# Mutating a minibinder against a Salinarimonas ramus protein

The target is the antitoxin Xre/MbcA/ParS-like toxin-binding domain-containing protein from Salinarimonas ramus.

Target sequence: MARGVCGRLDVIRDKGMIPSADLAKIIDASPETVSRWRQGRAHPRPEAERMILQLEYVVEQLSGIYEPAEARLWLFSPQKLLDGATPVDAIRQGRIDDVRRLVDESRDGVYM

Starting binder sequence: MTEEERRLRRRFLALRQLARNIIDALADAADDDDDDDDDDDEAERYFLAFMPFFLDLVEEARRMENPDDFSPLRREFAEILRRLRRA

This is the structural model for those sequences.
């Protein structure tokens, strides 16, 4: 089933423990703006849509190894492979390839 | 090993990996010859954030068919948390 913005925000909330208020801070938007996106009354600008898609991807990948609260901690913690940045900051900076590498390392490490 | 025990082992390993990554990130900042007092406060915040997760895993391991099989993982994670507390 194709996902609209509302569905993507639900995934981010449920698998990453990131409610709309926190997402608004990450994207640098107001909570009211995020609410309009959920209702279909507005569509995110390209940069916001990029970050929504990338956060959704990351929390989906982490959901196989982390509970939601743990995935949230992962997203907001400094990481050696990101040179001390958090995964959220790396996503905001457009460093998705670095974040994908970190996700792959995290998932691989649970099978050793 | 039961499937439930396998899943718990994966959860231990995932959280251990995350804690190690954080410790390594904080250690690199300290190696820049900066004042590390701010780093000590940050490390304590992460230690406190991890403690509930670690305790949950320990409690779940106690309920497994073979709880002693988790003693090595528990000890390794506890050592990592001690490093985080001191960083």

All structures and binding effects here are inferred by computation, not measured.

## Variant 1

Q: Do the binder mutations Arg16→Leu, Gln17→Ile and Tyr46→Leu give the target a stronger partner than the starting design?

A: Yes, a stronger partner is predicted. Ile17 rests against target Gly109, where glutamine made no lasting contact, while position 16 stays unengaged. Tyr46 lay against target Ser77 and Pro78; Leu46 only grazes target Leu73 and Ser77. Binder Arg9 gains a hydrogen bond to the backbone of target Met112, and binder Arg11 loses its salt bridge to target Glu70. No mutation can be credited alone, and all three enter the working design.

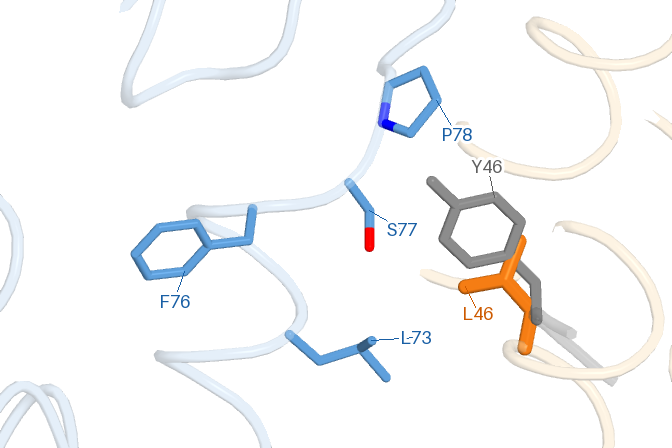
Tyr46→Leu, with the old side chain gray, the new one orange, and target Leu73, Phe76, Ser77 and Pro78 blue. Only one of the repeated predictions is pictured each time, with dashes for its possible hydrogen bonds; the text counts only contacts that most of the models share.

## Variant 2

Q: Is Leu26→Tyr positive, negative or null for affinity?

A: Negative, by prediction. Leu26 brushes target Pro78, whereas tyrosine finds no stable contact, although binder Ile17 now reaches target Ser106. The larger ring may fit this spot poorly. The working design keeps leucine.

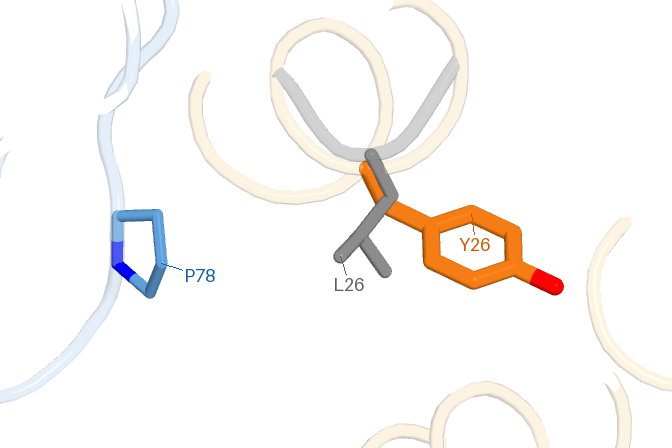
Leu26→Tyr, shown with target Pro78.

## Variant 3

Q: Which way does affinity move with Arg9→Leu?

A: Sharply downward, in the model. Arg9 hydrogen-bonds to the backbone of target Met112. Leucine is shorter, has no side-chain donor and loses touch with the target, which probably explains the drop. Arginine stays.

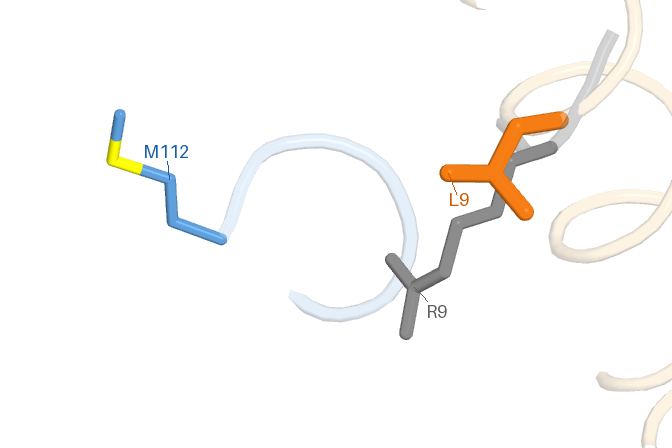
Arg9→Leu, shown with target Met112.

## Variant 4

Q: Does Asn21→Ser give the target a stronger partner than the working design?

A: Yes, the modelled partner is stronger. Like asparagine, serine hydrogen-bonds to target Gln79 and pairs backbone to backbone with target Lys80. It also adds a hydrogen bond to that lysine's backbone, suggesting that a short hydroxyl side chain suits this close approach of the chains. Ser21 joins the working design.

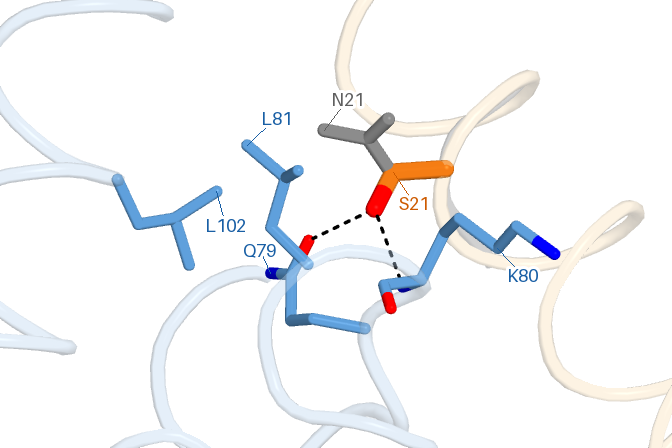
Asn21→Ser, with target Gln79, Lys80, Leu81 and Leu102.

## Variant 5

Q: How does Ala49→Pro rate for affinity: positive, negative or null?

A: Strongly negative, as computed. Both residues sit against target Leu73, and binder Leu46 even gains contact with target Pro78, so the contacts do not explain the loss. Proline lacks a backbone amide hydrogen and may disturb the binder's second helix. Alanine stays.

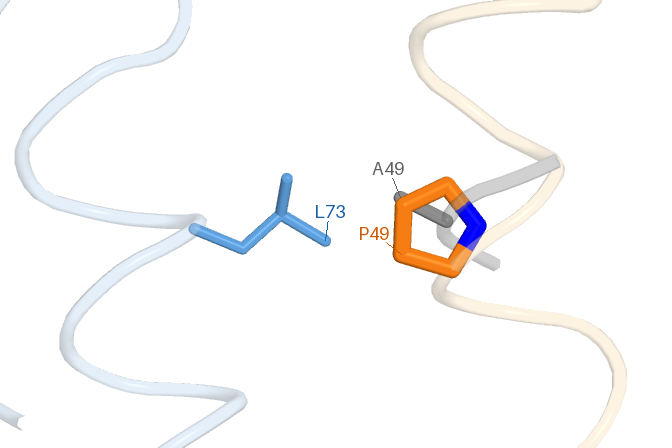
Ala49→Pro, shown with target Leu73.

## Variant 6

Q: In which direction does Leu26→Asn move affinity?

A: Far downward, the prediction says. In the working design Leu26 now rests on target Pro78, a nonpolar contact that polar asparagine gives up. Binder Arg9 also loses its bond to target Met112. New contacts from binder Leu18 and Ala25 to target Tyr66 and Lys80, respectively, apparently cannot compensate. Leucine remains.

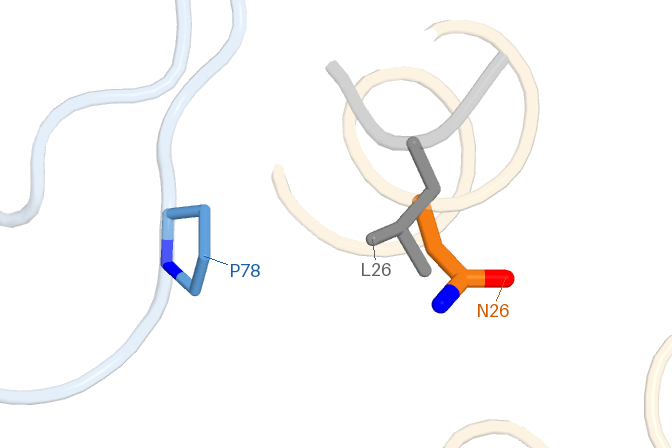
Leu26→Asn, shown with target Pro78.

## Variant 7

Q: Does the target get a stronger partner with Leu13→Phe?

A: No, a much weaker one is expected. Leu13 fits against target Val110, while phenylalanine merely skims target Val110 and Met112. Binder Ile17 picks up contact with that valine, but the rigid ring seems a poor substitute for leucine's shape. The mutation is dropped.

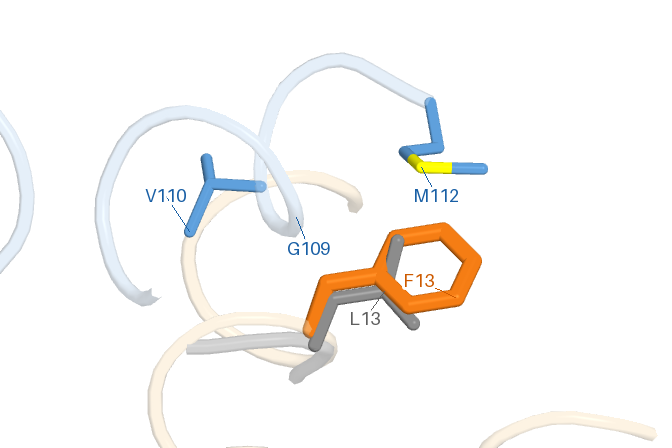
Leu13→Phe, with target Gly109, Val110 and Met112.

## Variant 8

Q: Are the binder mutations Leu13→Ile, Ala49→Pro and Leu73→Val together positive, negative or null for affinity?

A: Heavily negative, by prediction. Ile13 still meets target Val110, but Pro49 leaves target Leu73, and binder Arg9 no longer bonds to target Met112. The binder's own position 73, in its third helix, is unengaged before and after. Proline is a plausible culprit given variant 5, though the others may contribute. None is kept.

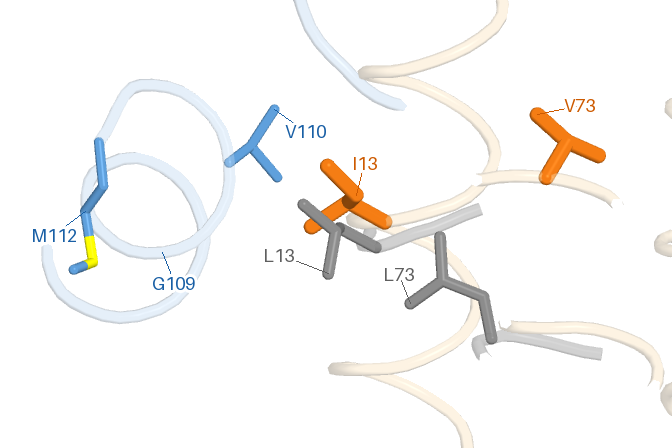
Binder Leu13→Ile and Leu73→Val, with target Gly109, Val110 and Met112.

## Variant 9

Q: Where does affinity go with Leu15→Asp, Ser21→Arg and Leu26→Arg?

A: Steeply downward, as modelled. The binder cannot be placed reliably, so its new contacts are unknown. The replaced residues engaged target Glu70, Pro78, Gln79 and Lys80. Aspartate might repel target Glu70, and arginine might crowd serine's site, but neither effect is isolated. The working design stands.

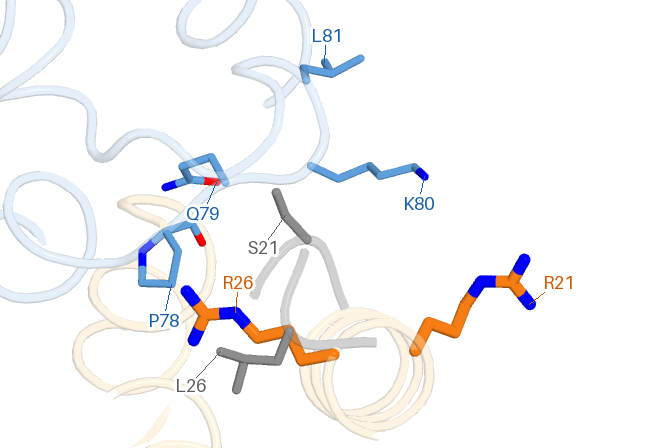
Ser21→Arg and Leu26→Arg, laid onto the working design's pose, with target Pro78, Gln79, Lys80 and Leu81.

## Variant 10

Q: Does Leu13→Asn make a stronger partner for the target?

A: No, the computed partner is weaker. Leucine's steady contact with target Val110 gives way to light touches on target Gly109 and Val110. A polar amide probably complements valine's hydrocarbon surface less well. Leucine is retained.

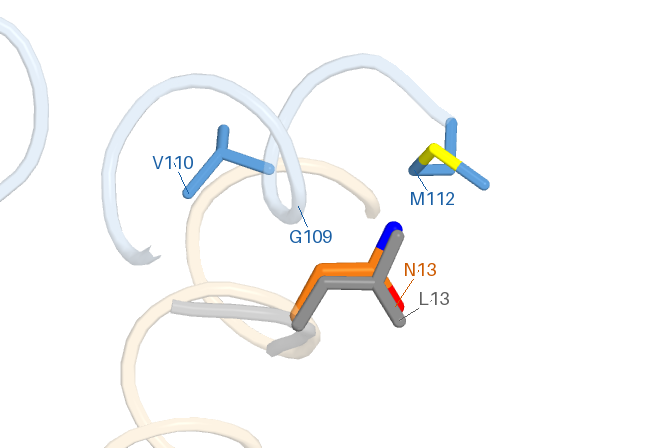
Leu13→Asn, with target Gly109, Val110 and Met112.

## Variant 11

Q: Is the effect of Ser21→Glu on affinity positive, negative or null?

A: Very negative, in the prediction. No dependable binding arrangement emerges to compare with serine's hydrogen bonds to target Gln79 and Lys80. Glutamate might seem a good match for lysine, but serine engages that residue's backbone, where a long, charged side chain may not fit. Serine stays.

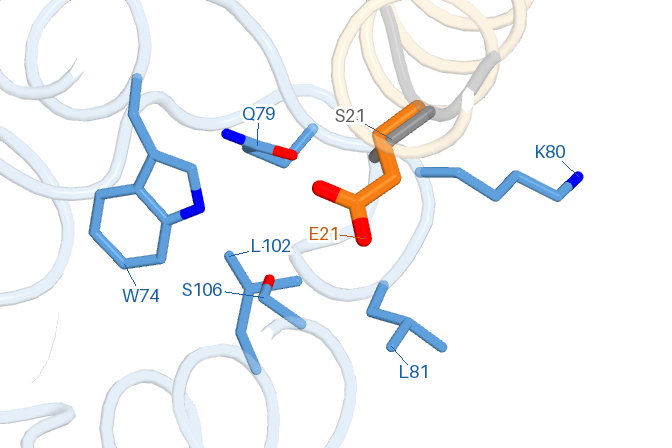
Ser21→Glu, laid onto the working design's pose, with target residues including Trp74, Gln79 and Lys80.

## Variant 12

Q: Which way does Phe50→Tyr shift affinity?

A: A long way downward, as computed. Either ring lies against target Leu73, but with tyrosine the neighbouring binder Ala49 loses its contact with that leucine. The added hydroxyl may unsettle a snug nonpolar fit. Phenylalanine remains.

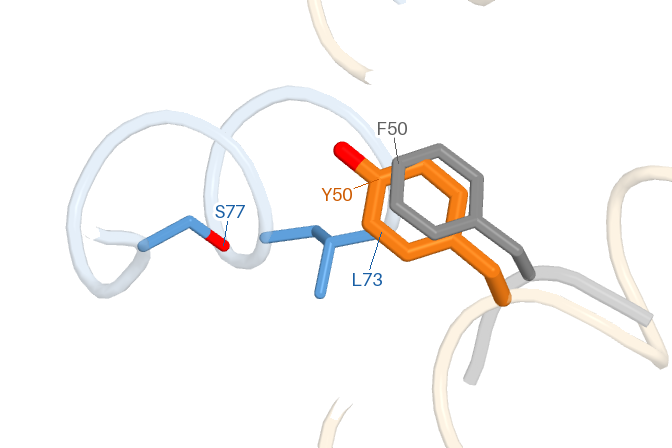
Phe50→Tyr, with target Leu73 and Ser77.

## Variant 13

Q: Do Leu13→Lys, Leu26→Arg and Phe50→Leu give the target a stronger partner?

A: No, a far weaker one is predicted. Lys13 keeps contact with target Val110 and hydrogen-bonds to the backbones of target Val110 and Met112. Leu50 still meets target Leu73, and binder Ile17 and Leu18 gain contacts. However, Arg26 leaves target Pro78, binder Arg9 loses target Met112, and binder Ser21 loses its backbone pairing with target Lys80. The losses seem to outweigh the gains, and nothing carries forward.

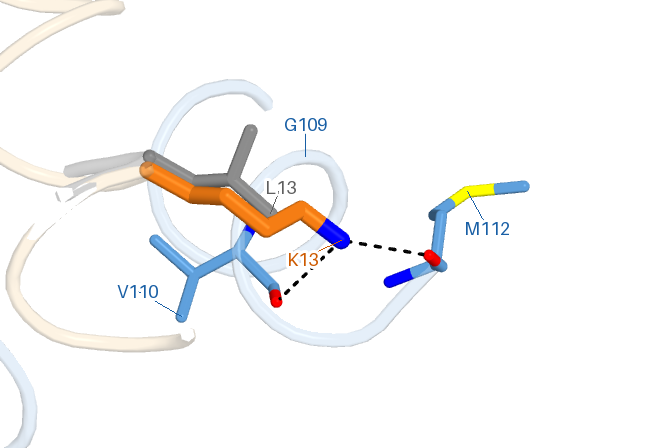
Leu13→Lys, with target Gly109, Val110 and Met112.

## Variant 14

Q: Do Arg9→Val, Leu15→Arg and Phe50→Leu rate as positive, negative or null for affinity?

A: Strongly negative, in the model. The original residues engaged target Met112, Glu70 and Leu73, respectively, but the new complex is too uncertain to read. Valine cannot supply arginine's side-chain hydrogen bond, which may matter as in variant 3. All three mutations are discarded.

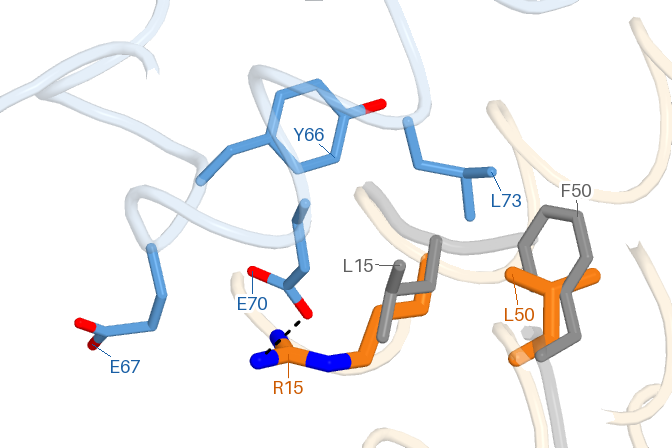
Leu15→Arg and Phe50→Leu, with target Tyr66, Glu67, Glu70 and Leu73.

## Variant 15

Q: In which direction does affinity move with Ile22→Ala, Asp28→Glu and Leu46→Tyr?

A: Sharply downward, by prediction. Position 22 trades target Ser77 for Pro78, and Glu28 only brushes target Lys80, with which aspartate formed a salt bridge. Binder Ser21 loses its backbone pairing with that lysine, and binder Ala49 leaves target Leu73.

In return, Tyr46 lies against target Ser77 and Pro78 and hydrogen-bonds to the backbone of target Phe76, while binder Arg11 regains its salt bridge to target Glu70. These gains appear insufficient, and the working design is unchanged.

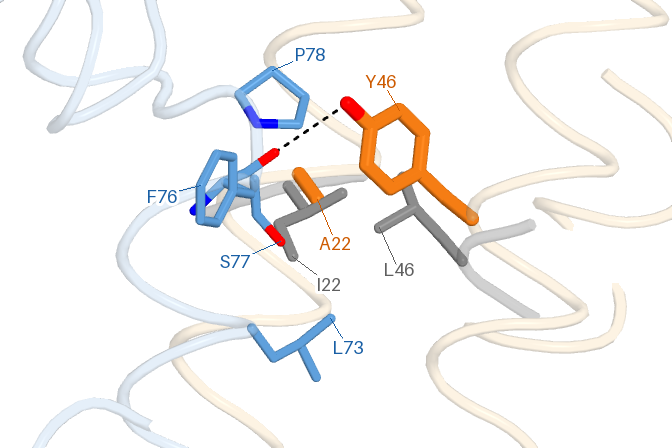
Leu46→Tyr and Ile22→Ala, with target Leu73, Phe76, Ser77 and Pro78.

## Variant 16

Q: Does the target gain a stronger partner from Leu18→Val, Leu46→Ile and Phe50→Tyr?

A: No, a much weaker one is expected, with no trustworthy placement on the target. Leu18 nestled against target Leu73 and Trp74, which shorter valine may struggle to reach, while Leu46 made only glancing contacts. Phe50→Tyr was already costly alone, so the other mutations cannot be judged separately. None is adopted.

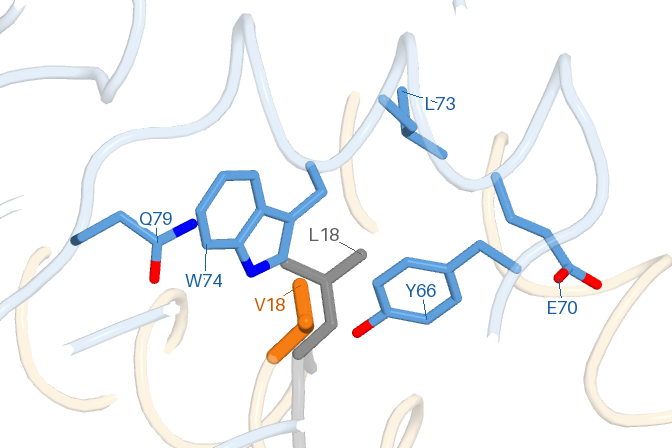
Leu18→Val, with target residues including Tyr66, Leu73 and Trp74.

## Variant 17

Q: Is Phe53→Lys positive, negative or null for affinity?

A: Negative, as modelled. Phenylalanine covers target Ala69, Glu70 and Leu73. Lysine keeps only the glutamate contact but forms salt bridges with target Glu67 and Glu70, as does binder Arg11. Meanwhile, binder Leu18 leaves target Leu73, and binder Ser21 loses its bonds to target Lys80. Surface charge pairs compete with water and probably cannot repay these losses. Phenylalanine stays.

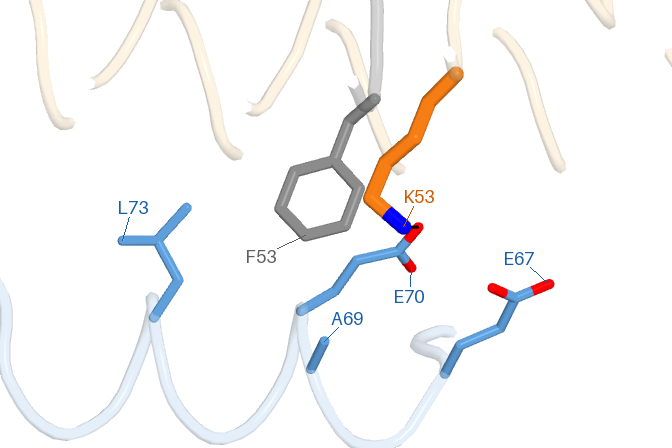
Phe53→Lys, with target Glu67, Ala69, Glu70 and Leu73.

## Variant 18

Q: Which way does affinity go with Arg9→Glu, Asp28→Gln and Leu46→Tyr?

A: Downward, as computed. Glu9 lacks arginine's bond to target Met112, and neutral Gln28 swaps the salt bridge with target Lys80 for a faint touch. Tyr46 sits more firmly than leucine on target Leu73, Ser77 and Pro78, and binder Leu18 reaches target Tyr66, seemingly without offsetting the polar losses. The working design holds.

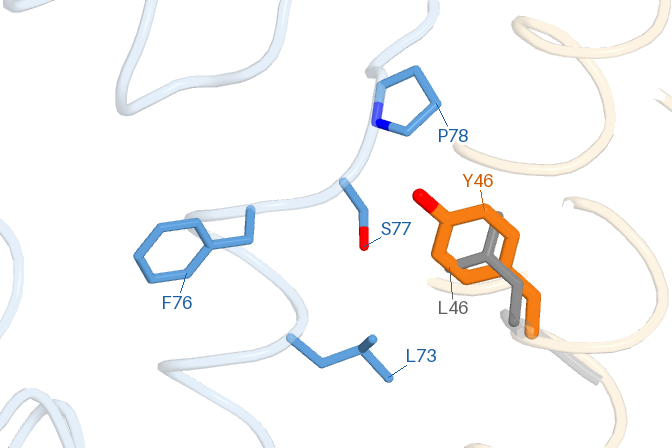
Leu46→Tyr, with target Leu73, Phe76, Ser77 and Pro78.

## Variant 19

Q: Do Asp40→Ala, Leu48→Gly and Ala49→Pro offer the target a stronger partner?

A: No, the predicted partner is weaker. Positions 40 and 48 have no lasting target contact in either form. Pro49 loses target Leu73, while binder Leu18 gains target Tyr66 and binder Leu46 settles against target Ser77 and Pro78. Glycine and proline may destabilize the helix, though it is unclear why the loss is milder than with proline alone. The mutations are set aside.

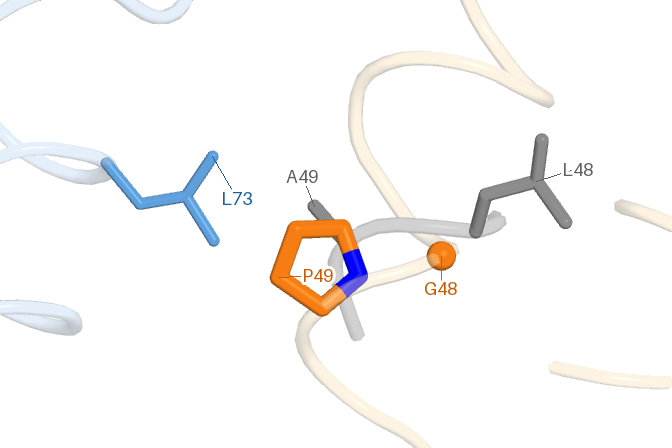
Ala49→Pro and Leu48→Gly, shown with target Leu73.

## The final design

The best design is variant 4, carrying Arg16→Leu, Gln17→Ile, Asn21→Ser and Tyr46→Leu. It is predicted to bind far better than the starting design, and its interface is modelled with confidence.

Final binder sequence: MTEEERRLRRRFLALLILARSIIDALADAADDDDDDDDDDDEAERLFLAFMPFFLDLVEEARRMENPDDFSPLRREFAEILRRLRRA

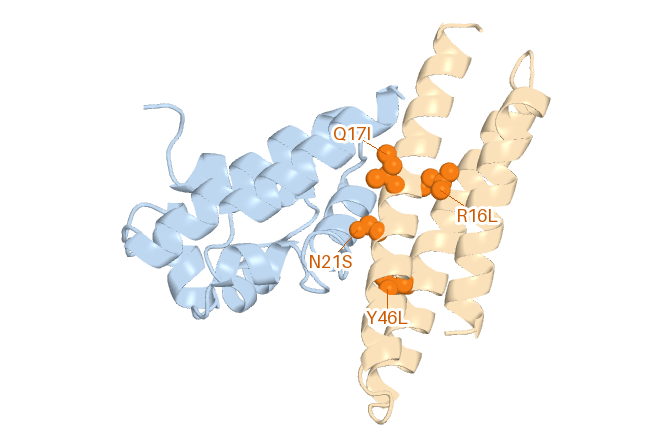
The whole final complex, with the target pale blue, the binder pale orange, and side chains that differ from the start as orange spheres.

## What this target wants from a binder

The predictions favor a first helix that combines well-placed polar groups with nonpolar contacts. Arg9 bonds to the backbone of target Met112, and small Ser21 engages target Gln79 and Lys80. Asp28 forms a salt bridge with that lysine, though it is never tested alone. Leucine fares best among the residues tried at positions 13 and 26, against target Val110 and Pro78, respectively. Around target Leu73, the favored design groups nonpolar Leu18 with Ala49, Phe50 and Phe53 from the second helix. Leu16, Ile17 and Leu46 are supported only as a set.

The predictions disfavor removing Arg9, aromatic or polar replacements at binder positions 13 and 26, long charged side chains at 21, proline at 49, tyrosine at 50, and trading the ring at 53 for salt bridges.